Client: What is the target, and where does the binder sit?

Consultant: It is a DUF4143 domain-containing protein from the Bacteroidota/Chlorobiota group, possibly just one domain. The binder, a nanobody, sits on a mostly helical surface. All structures and binding effects here are computed, not measured, and may be mistaken.

Client: Here are the sequences, numbered sequentially rather than by an antibody scheme.

Target: MLENIKKSEVLKNLLISLALQIGGEVTYHELSNRLGINKLTVQKYIDLLEQSFIIFRLYSFSRNLRNELTKSVKIYFFDCGIRNSLIQNYNPLDIRQDKGMLWENFCVAERIKYLHNSGKKVNSYFWRTYDQKEVDYIEQASGKISGYEFKYSKDANEKAVEIFKSTYNAEIKVVSKESYEEFLMGEV

Starting nanobody, our first reference: QVQLVESGGGVVQPGRSLRLSCAASGSTLVILGMGWYRQAPGKQRELVASIRYSGSRPNYADSVKGRFTISRDNSKNTMYLQMNSLKPEDTAVYYCYAVVLELSDNDKLENEQYWGQGTQVTVSS

This is the structural model for those sequences.
């Protein structure tokens, strides 16, 4: 009983930490240090949360460049309402980048649900290099690689986009409030 | 370890309104949903209304549809039941109810159920 109360508090603190950095990249080592708990325990609890459909992970896509970051994950919530409830006491004013991260989480979560419900066999990732080039979301299916950027205000990282396109011979689309429905239900 | 505290019950005349509150406190991982049950003397406990913690699809018993509204305060762990056009047959003890995701002894996440002490609603002329 007391041991389970302590475990539940640790798991809750992990979940709050993930909610505060929604859509952000993190390593298990970083979470371990932030929370003061063993890295294997972090991995176990993240597995439990994913198995319960509270969160899901995207891993970094890496095939061709040695400077591609491969140890971090992006963690999203399947239900943004649950995420918001976890941090409701931490939101004094929300005119920050939080809207962009919530937008990204909504788009990715709804796309993942659509793909699962449609029975499509697609591997989903993000892409990041050590020199901070980034593409938000990658899909790979049957040798085809497609990239996506989620922009609340339509700003895109042109250099990262061009490097990814040339490296993988891939297209990148920007997903905005005006185009998101095409993304959510689009062809693989 | 969730504690549920109901308030807002009382004695009212038919046709009047009451608003029940249920405040959730204590340590929990995630509240998945909350709701209200009621039990009149000599009857079984029955569902009145329920809401998922996301707040997007309330469920109501047929006997209260259109008269009762369940809602949640997004900034608090508090649930409300607005009861309009009250009838004598609404007389009952109203219990708050929550479904919570908790970590079990076997390191599994399981649904657990918590109940409040109840608050009396009496509708009489």
């Amino acid at each position: 009983m007391l041991e389970n109360i302590k475990k539940s508090e640790v798991l809750k603190n992990l979940l709050i930490s993930l909610a505060l950095q929604i859509g952000g990249e993190v390593t298990y080592h970083e979470l371990s240090n932030r929370l003061g708990i063993n890295k294997l325990t972090v991995q176990k609890y993240i597995d439990l949360l994913e198995q319960s459909f509270i969160i899901f992970r995207l891993y970094s896509f890496s095939r061709n460049l040695r400077n591609e970051l491969t140890k971090s994950v992006k963690i999203y919530f399947f239900d943004c309402g649950i995420r918001n409830s976890l941090i409701q006491n931490y939101n004094p004013l929300d005119i920050r980048q939080d809207k962009g991260m919530l937008w990204e989480n909504f788009c990715v979560a709804e796309r993942i649900k659509y793909l699962h419900n449609s029975g499509k066999k697609v591997n989903s990732y993000f892409w990041r290099t050590y020199d901070q080039k980034e593409v938000d979301y990658i899909e790979q299916a049957s040798g085809k690689i497609s990239g996506y950027e989620f922009k609340y205000s339509k700003d895109a990282n042109e250099k990262a986009v061009e490097i990814f396109k040339s490296t993988y011979n891939a297209e990148i689309k920007v997903v905005s409030k005006e185009s998101y429905e095409e993304f959510l239900m689009g062809e693989v | 370890q969730v504690q549920l505290v109901e308030s807002g019950g009382g004695v009212v005349q038919p046709g009047r309104s009451l608003r029940l509150s249920c405040a959730a406190s204590g340590s929990t991982l995630v509240i998945l949903g909350m709701g209200w049950y009621r039990q009149a003397p000599g009857k079984q406990r029955e569902l009145v209304a329920s809401i998922r913690y996301s707040g997007s699809r309330p469920n109501y018993a047929d006997s209260v549809k259109g008269r009762f509204t369940i809602s949640r305060d997004n900034s608090k762990n508090t649930m409300y039941l607005q009861m309009n056009s009250l009838k004598p047959e609404d007389t009952a003890v109203y219990y708050c109810y929550a479904v919570v995701l908790e970590l079990s002894d076997n390191d599994k996440l399981e649904n657990e159920q918590y109940w409040g002490q109840g608050t009396q609603v009496t509708v009489s002329s």

What does Leu29Pro+Asp107Gly do to the nanobody?

Consultant: Leu29 in CDR1 rests against the target's Leu11, Lys12 and Leu15, while Asp107 in CDR3 forms salt bridges with its Lys7 and Lys44. The variant is predicted to bind more weakly and has no reliable pose. Losing either the hydrophobic contact or the charge pairing could be responsible.

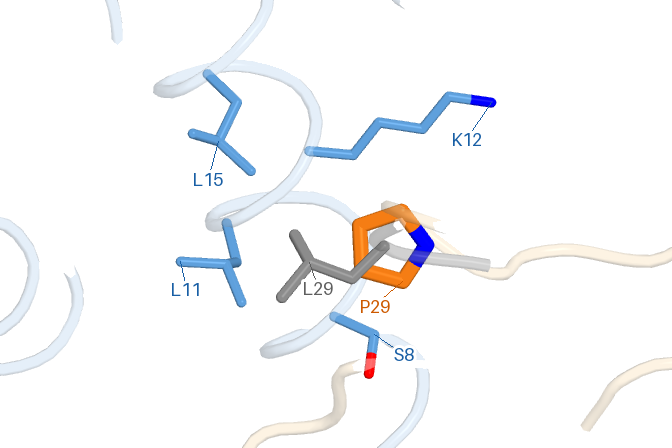
Leu29Pro near target Leu11, Lys12 and Leu15, with the old side chain gray, the new orange and target residues blue. Here and below, any dashes link polar atoms that lie close in one sampled model; the description keeps to bonds found in a majority of the models.

Client: And Ser56Gly+Asp107Gly?

Consultant: Ser56 in CDR2 has no lasting target contact, unlike the salt-bridging Asp107. Predicted affinity is lower, and the placement is uncertain. The missing carboxylate is the likelier cause.

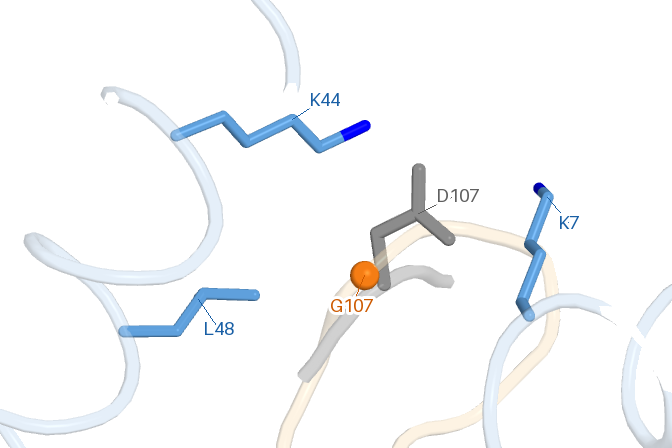
Asp107Gly overlaid on the reference pose, near target Lys7 and Lys44.

Client: What about Ser54His+Leu101Ile+Glu102Tyr+Leu103Gln?

Consultant: Ser54 grazes the target's Asp79. In CDR3, Leu101 lies against target Ile54, Glu102 brushes Ser8, and Leu103 leans on Lys7. This variant comes out behind in the prediction, without a dependable pose. Polar glutamine may pack poorly at 103, but four substitutions cannot be disentangled.

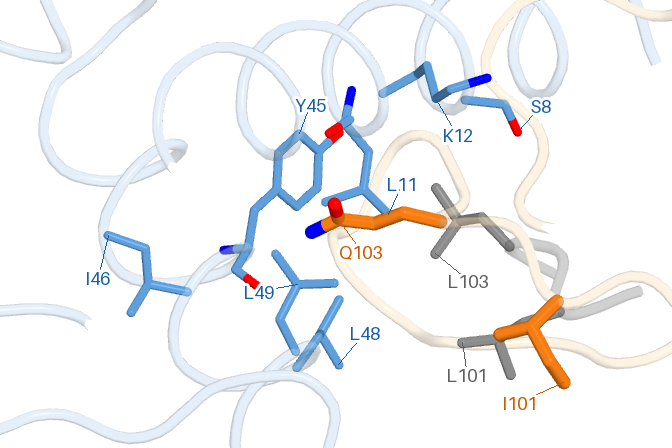
Leu103Gln and Leu101Ile overlaid on the reference pose, near target Leu11, Leu48 and Leu49.

Client: How does Ser104Glu+Asp105Tyr fare?

Consultant: Ser104 skims the target's Asn4, and Asp105 hydrogen-bonds to it. Predicted affinity is about unchanged, so the reference stays. Glu104 remains marginal, Tyr105 lies against Met1 and Asn4, and the binder's Leu103 gains a backbone hydrogen bond to Asn4. These contacts may offset the lost bond.

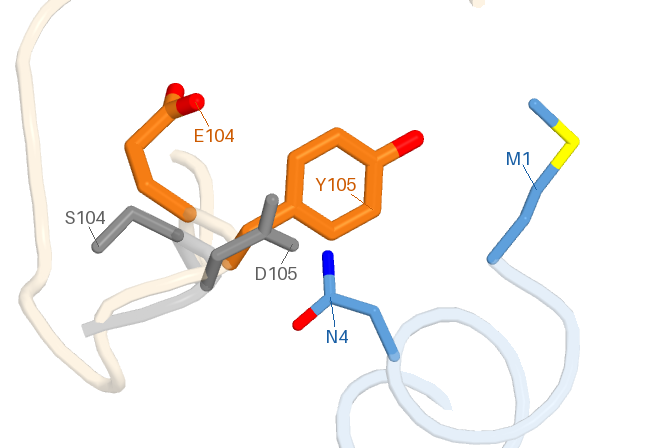
Asp105Tyr and Ser104Glu beside target Met1 and Asn4.

Client: And Tyr53Ile+Leu109Glu?

Consultant: Tyr53 in CDR2 contacts the target's Ser85, and Leu109 in CDR3 nestles against its Leu48, Leu49 and Ser52. The variant is expected to be a weaker binder, with no clear pose. Burying a charge against leucines is probably costly.

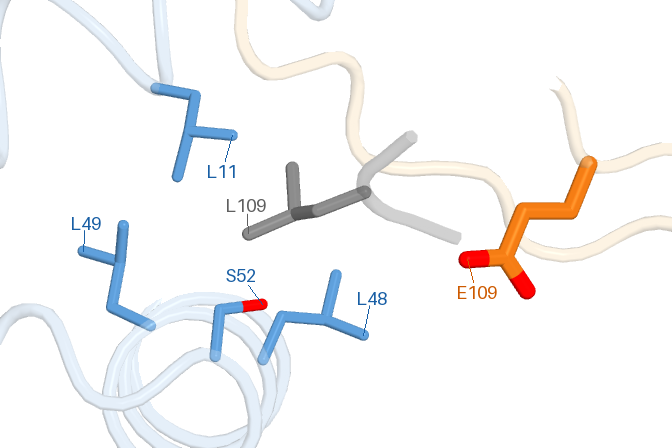
Leu109Glu overlaid on the reference pose, near target Leu48, Leu49 and Ser52.

Client: What happens with Glu102Gln+Ser104Leu?

Consultant: The original residues only brush the target's Ser8 and Asn4, respectively. The prediction puts this roughly level with the reference, which stays. Gln102 holds no contact and Leu104 just grazes Asn4, so both positions look peripheral.

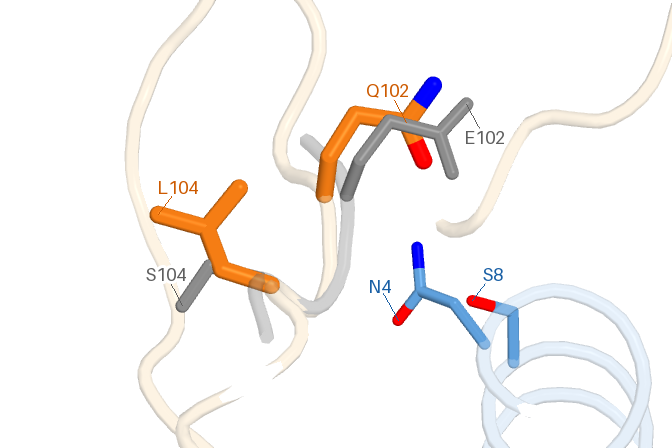
Ser104Leu and Glu102Gln near target Asn4 and Ser8.

Client: And Leu103Gln+Leu109Ala?

Consultant: These leucines cover the target's Lys7 and its Leu48/Leu49 patch. The variant scores below the reference in the prediction and cannot be placed with confidence. Both substitutions reduce nonpolar surface, which plausibly loosens CDR3's hold.

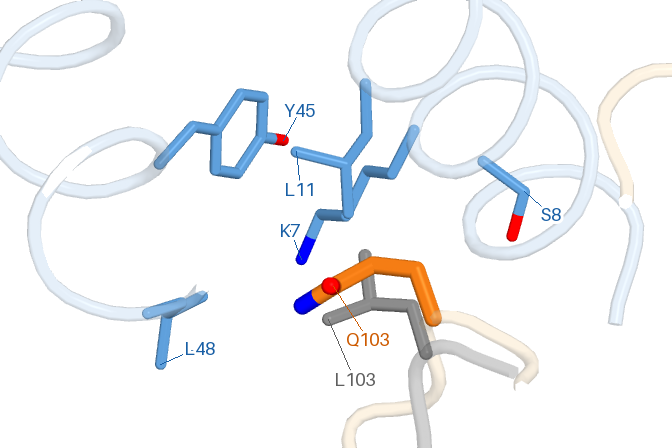
Leu103Gln overlaid on the reference pose, near target Lys7, Leu11 and Leu48.

Client: What of Ser54His+Leu103Lys+Asp107Glu+Leu109Ile?

Consultant: Ser54 has its faint contact with target Asp79, and the other three are CDR3's contacts with Lys7, Lys44 and the leucine patch. The variant is predicted to bind more weakly, again without a trustworthy pose. Lys103 might repel the target's Lys7, though no substitution is tested alone.

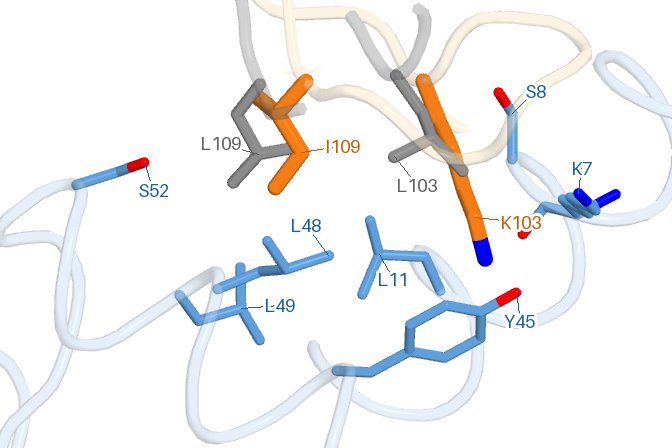
Leu109Ile and Leu103Lys overlaid on the reference pose, near target Lys7, Leu48 and Leu49.

Client: And Ser104Thr+Asp107Tyr?

Consultant: Ser104 hardly reaches the target's Asn4, whereas Asp107 pairs with two target lysines. Predicted affinity is lower and the pose is unresolved. Position 104 tolerates other residues, so I suspect Tyr107, which cannot form salt bridges.

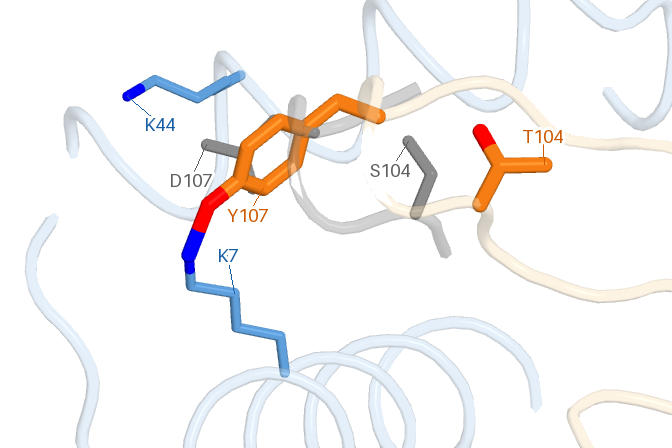
Asp107Tyr and Ser104Thr, with target Lys7 and Lys44.

Client: How about Ser54Arg+Leu103Val?

Consultant: Ser54 sits at the edge of target Asp79, and Leu103 against Lys7. This comes out behind in the prediction, with no settled pose. Valine may reach too little of the target, or arginine may crowd CDR2.

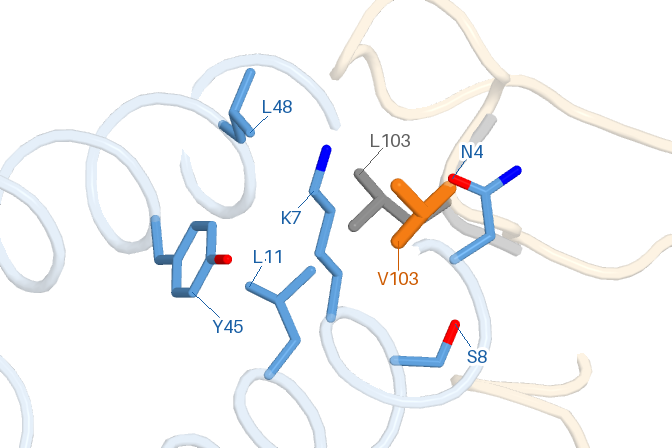
Leu103Val near target Lys7, Ser8 and Leu11.

Client: And Thr28Ile+Leu109Ile?

Consultant: Thr28 in CDR1 makes a backbone hydrogen bond to the target's Lys12, and Leu109 meets Leu48, Leu49 and Ser52. The variant is predicted to bind more tightly and becomes the reference. Ile28 only skims Ser8 and Lys12, but Ile109 adds target Leu11 and Ile54 to its contacts. Elsewhere, the binder's Tyr53 gains a hydrogen bond to Asp79, and its Leu29 trades Leu15 for Ser8. Broader hydrophobic packing may explain the gain. Ile109 also appears in an earlier, weaker-scoring variant, so context seems to matter.

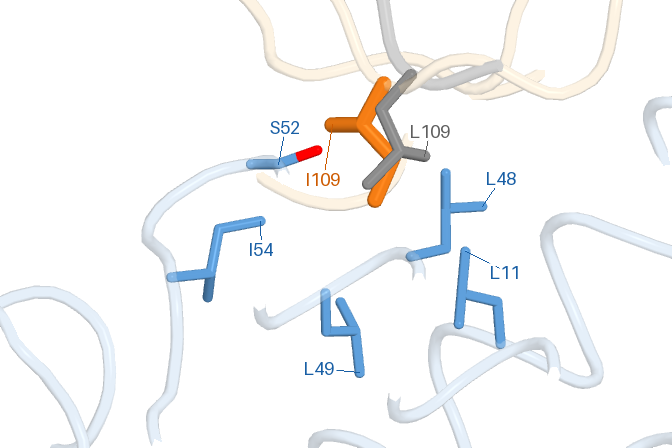
Leu109Ile with target Leu11, Leu48, Leu49, Ser52 and Ile54.

Client: What does Tyr53Ile+Gly55Asp do from there?

Consultant: Tyr53 now hydrogen-bonds to the target's Asp79 and also touches Gly81, Ile82 and Ser85; Gly55 has no regular contact. Predicted affinity is higher, making this the reference. Ile53 meets Ser85 and Gln88, while Asp55 stays free. The binder's Val30, Leu32 and Leu29 pick up Ser85, Ile82 and Leu15, respectively, although Asp107 loses its Lys44 salt bridge. The smaller residue at 53 may let CDR1 settle closer, which would also point to Glu109 as the problem in Tyr53Ile+Leu109Glu.

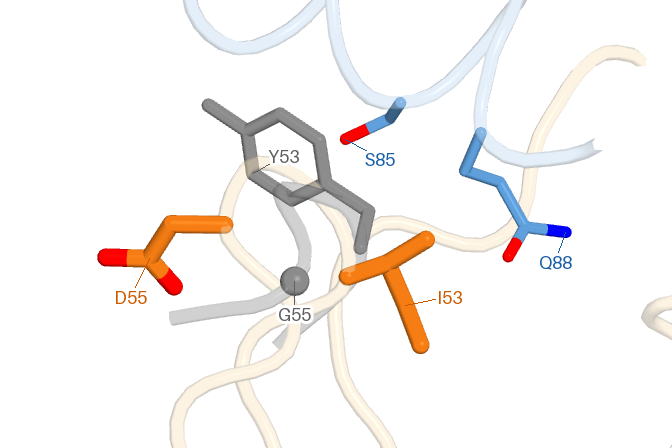
Tyr53Ile and Gly55Asp near target Ser85 and Gln88, with the old binder overlaid on the new pose.

Client: And Ser54Ala+Ser56Gly+Val100Ala+Asn111Arg?

Consultant: Ser54 now rests on the target's Gly81, and its backbone hydrogen-bonds to Ser85. The other three have no persistent target contact. The variant is expected to be a stronger binder and takes over as the reference. Ala54 keeps both interactions, while Leu29 loses target Leu15 and Ile109 loses Ile54. The contacts do not explain the improvement.

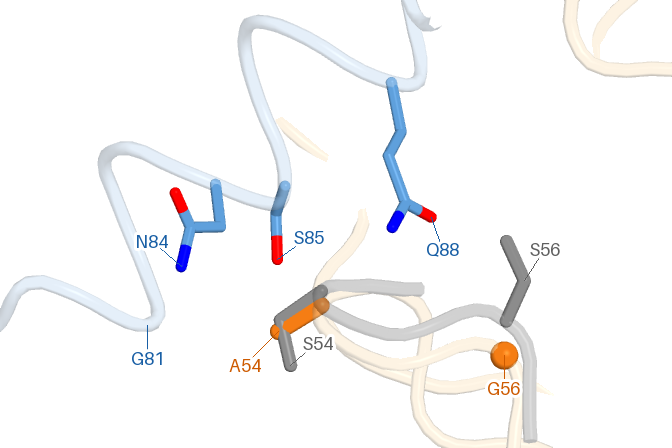
Ser54Ala and Ser56Gly near target Gly81, Ser85 and Gln88.

Client: What about Ser27Tyr+Gly56Leu?

Consultant: Ser27 in CDR1 lightly touches the target's Asn4, Ile5 and Ser8, and Gly56 holds no contact. The variant scores below the reference in the prediction. Tyr27 lies against Ser8 and Glu9, and Leu56 grazes Gln88. Ile28 regains the Lys12 bond and Ile109 the Ile54 contact, but Val30 leaves Ser85, Leu103 leaves Ser8, and framework Arg72 loses a hydrogen bond to Gln88. The added bulk may shift the binder.

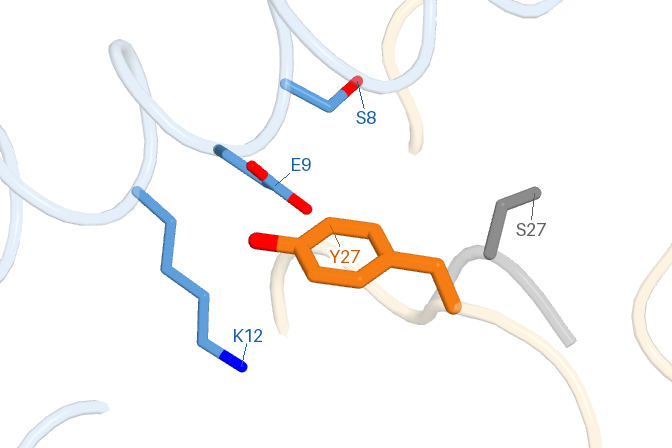
Ser27Tyr near target Ser8, Glu9 and Lys12, with the old binder overlaid on the new pose.

Client: And Leu32Arg+Gly56Asp+Leu103Phe+Asp105Gly?

Consultant: Leu32 sits on the target's Ile82, Leu103 on Lys7 and Ser8, and Asp105 bonds to Asn4; Gly56 is free. Predicted affinity is far lower, with no credible pose. A charge against Ile82 and a ring at 103 are both plausible causes.

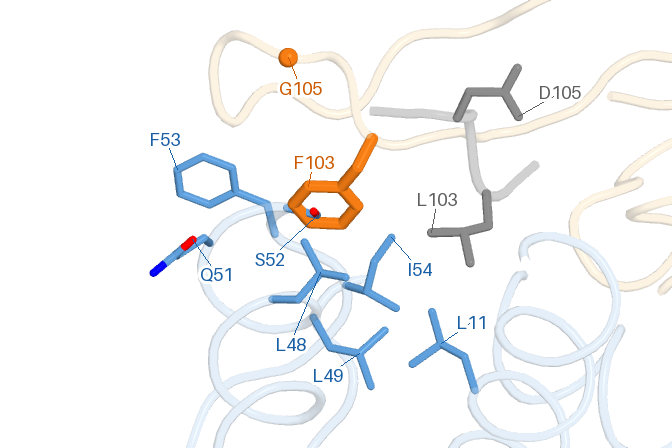
Leu103Phe and Asp105Gly overlaid on the reference pose, with target Leu11, Leu48 and Leu49.

Client: How does Ala54Ser+Leu103Ile+Asp105Leu+Ile109Tyr fare?

Consultant: Ala54 meets the target's Gly81 and Ser85, Leu103 its Lys7 and Ser8, Asp105 its Asn4, and Ile109 the leucine patch. The variant is predicted to bind much more weakly, and its placement is unreliable. Tyrosine may be too large for the patch, though the other substitutions could contribute.

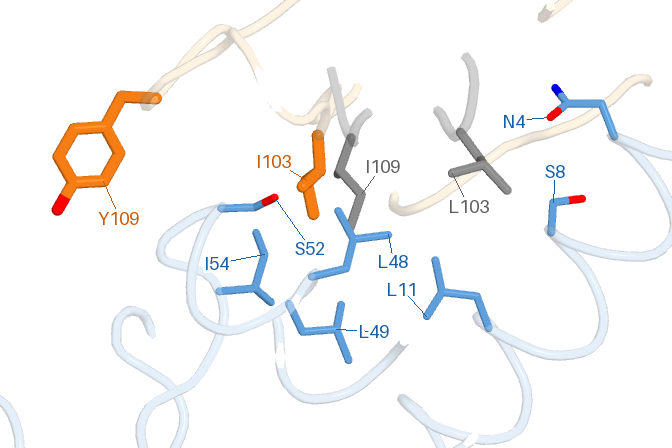
Ile109Tyr and Leu103Ile overlaid on the reference pose, near target Leu11, Leu48 and Leu49.

Client: Which design is best overall?

Consultant: The one carrying Thr28Ile+Tyr53Ile+Ser54Ala+Gly55Asp+Ser56Gly+Val100Ala+Leu109Ile+Asn111Arg. It is predicted to bind far more tightly than the start, with moderate confidence in its interface.

Its sequence is: QVQLVESGGGVVQPGRSLRLSCAASGSILVILGMGWYRQAPGKQRELVASIRIADGRPNYADSVKGRFTISRDNSKNTMYLQMNSLKPEDTAVYYCYAVALELSDNDKIEREQYWGQGTQVTVSS

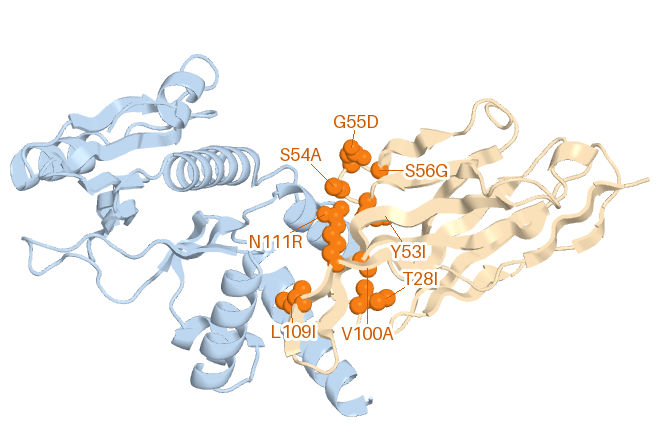
The final complex, with the target pale blue, the binder pale orange and the changed side chains as orange spheres.

Client: So what does this target want from a binder?

Consultant: The predictions favor aliphatic side chains in two areas. In one, the binder's Ile109 covers target Leu11, Leu48, Leu49 and Ser52, with Leu29 and Leu103 around Lys7, Ser8 and Leu11. In the other, the binder's Val30, Leu32, Ile53 and Leu101 cover Ile82, Ser85 and Leu86, while small Ala54 fits against Gly81 and bonds to Ser85 through its backbone.

The favored polar contacts are binder Asp107 to target Lys7, Arg72 to Gln88, and Asp105 to Asn4, although tyrosine seems tolerated at 105. Positions 102 and 104 look permissive.

The predictions discourage replacing Leu103 or Asp107, since every variant doing so falls behind. They also disfavor charged, tiny or aromatic residues at 109, arginine at 32 and bulk at 54. All substitutions come in combinations, so each single-position preference remains an inference.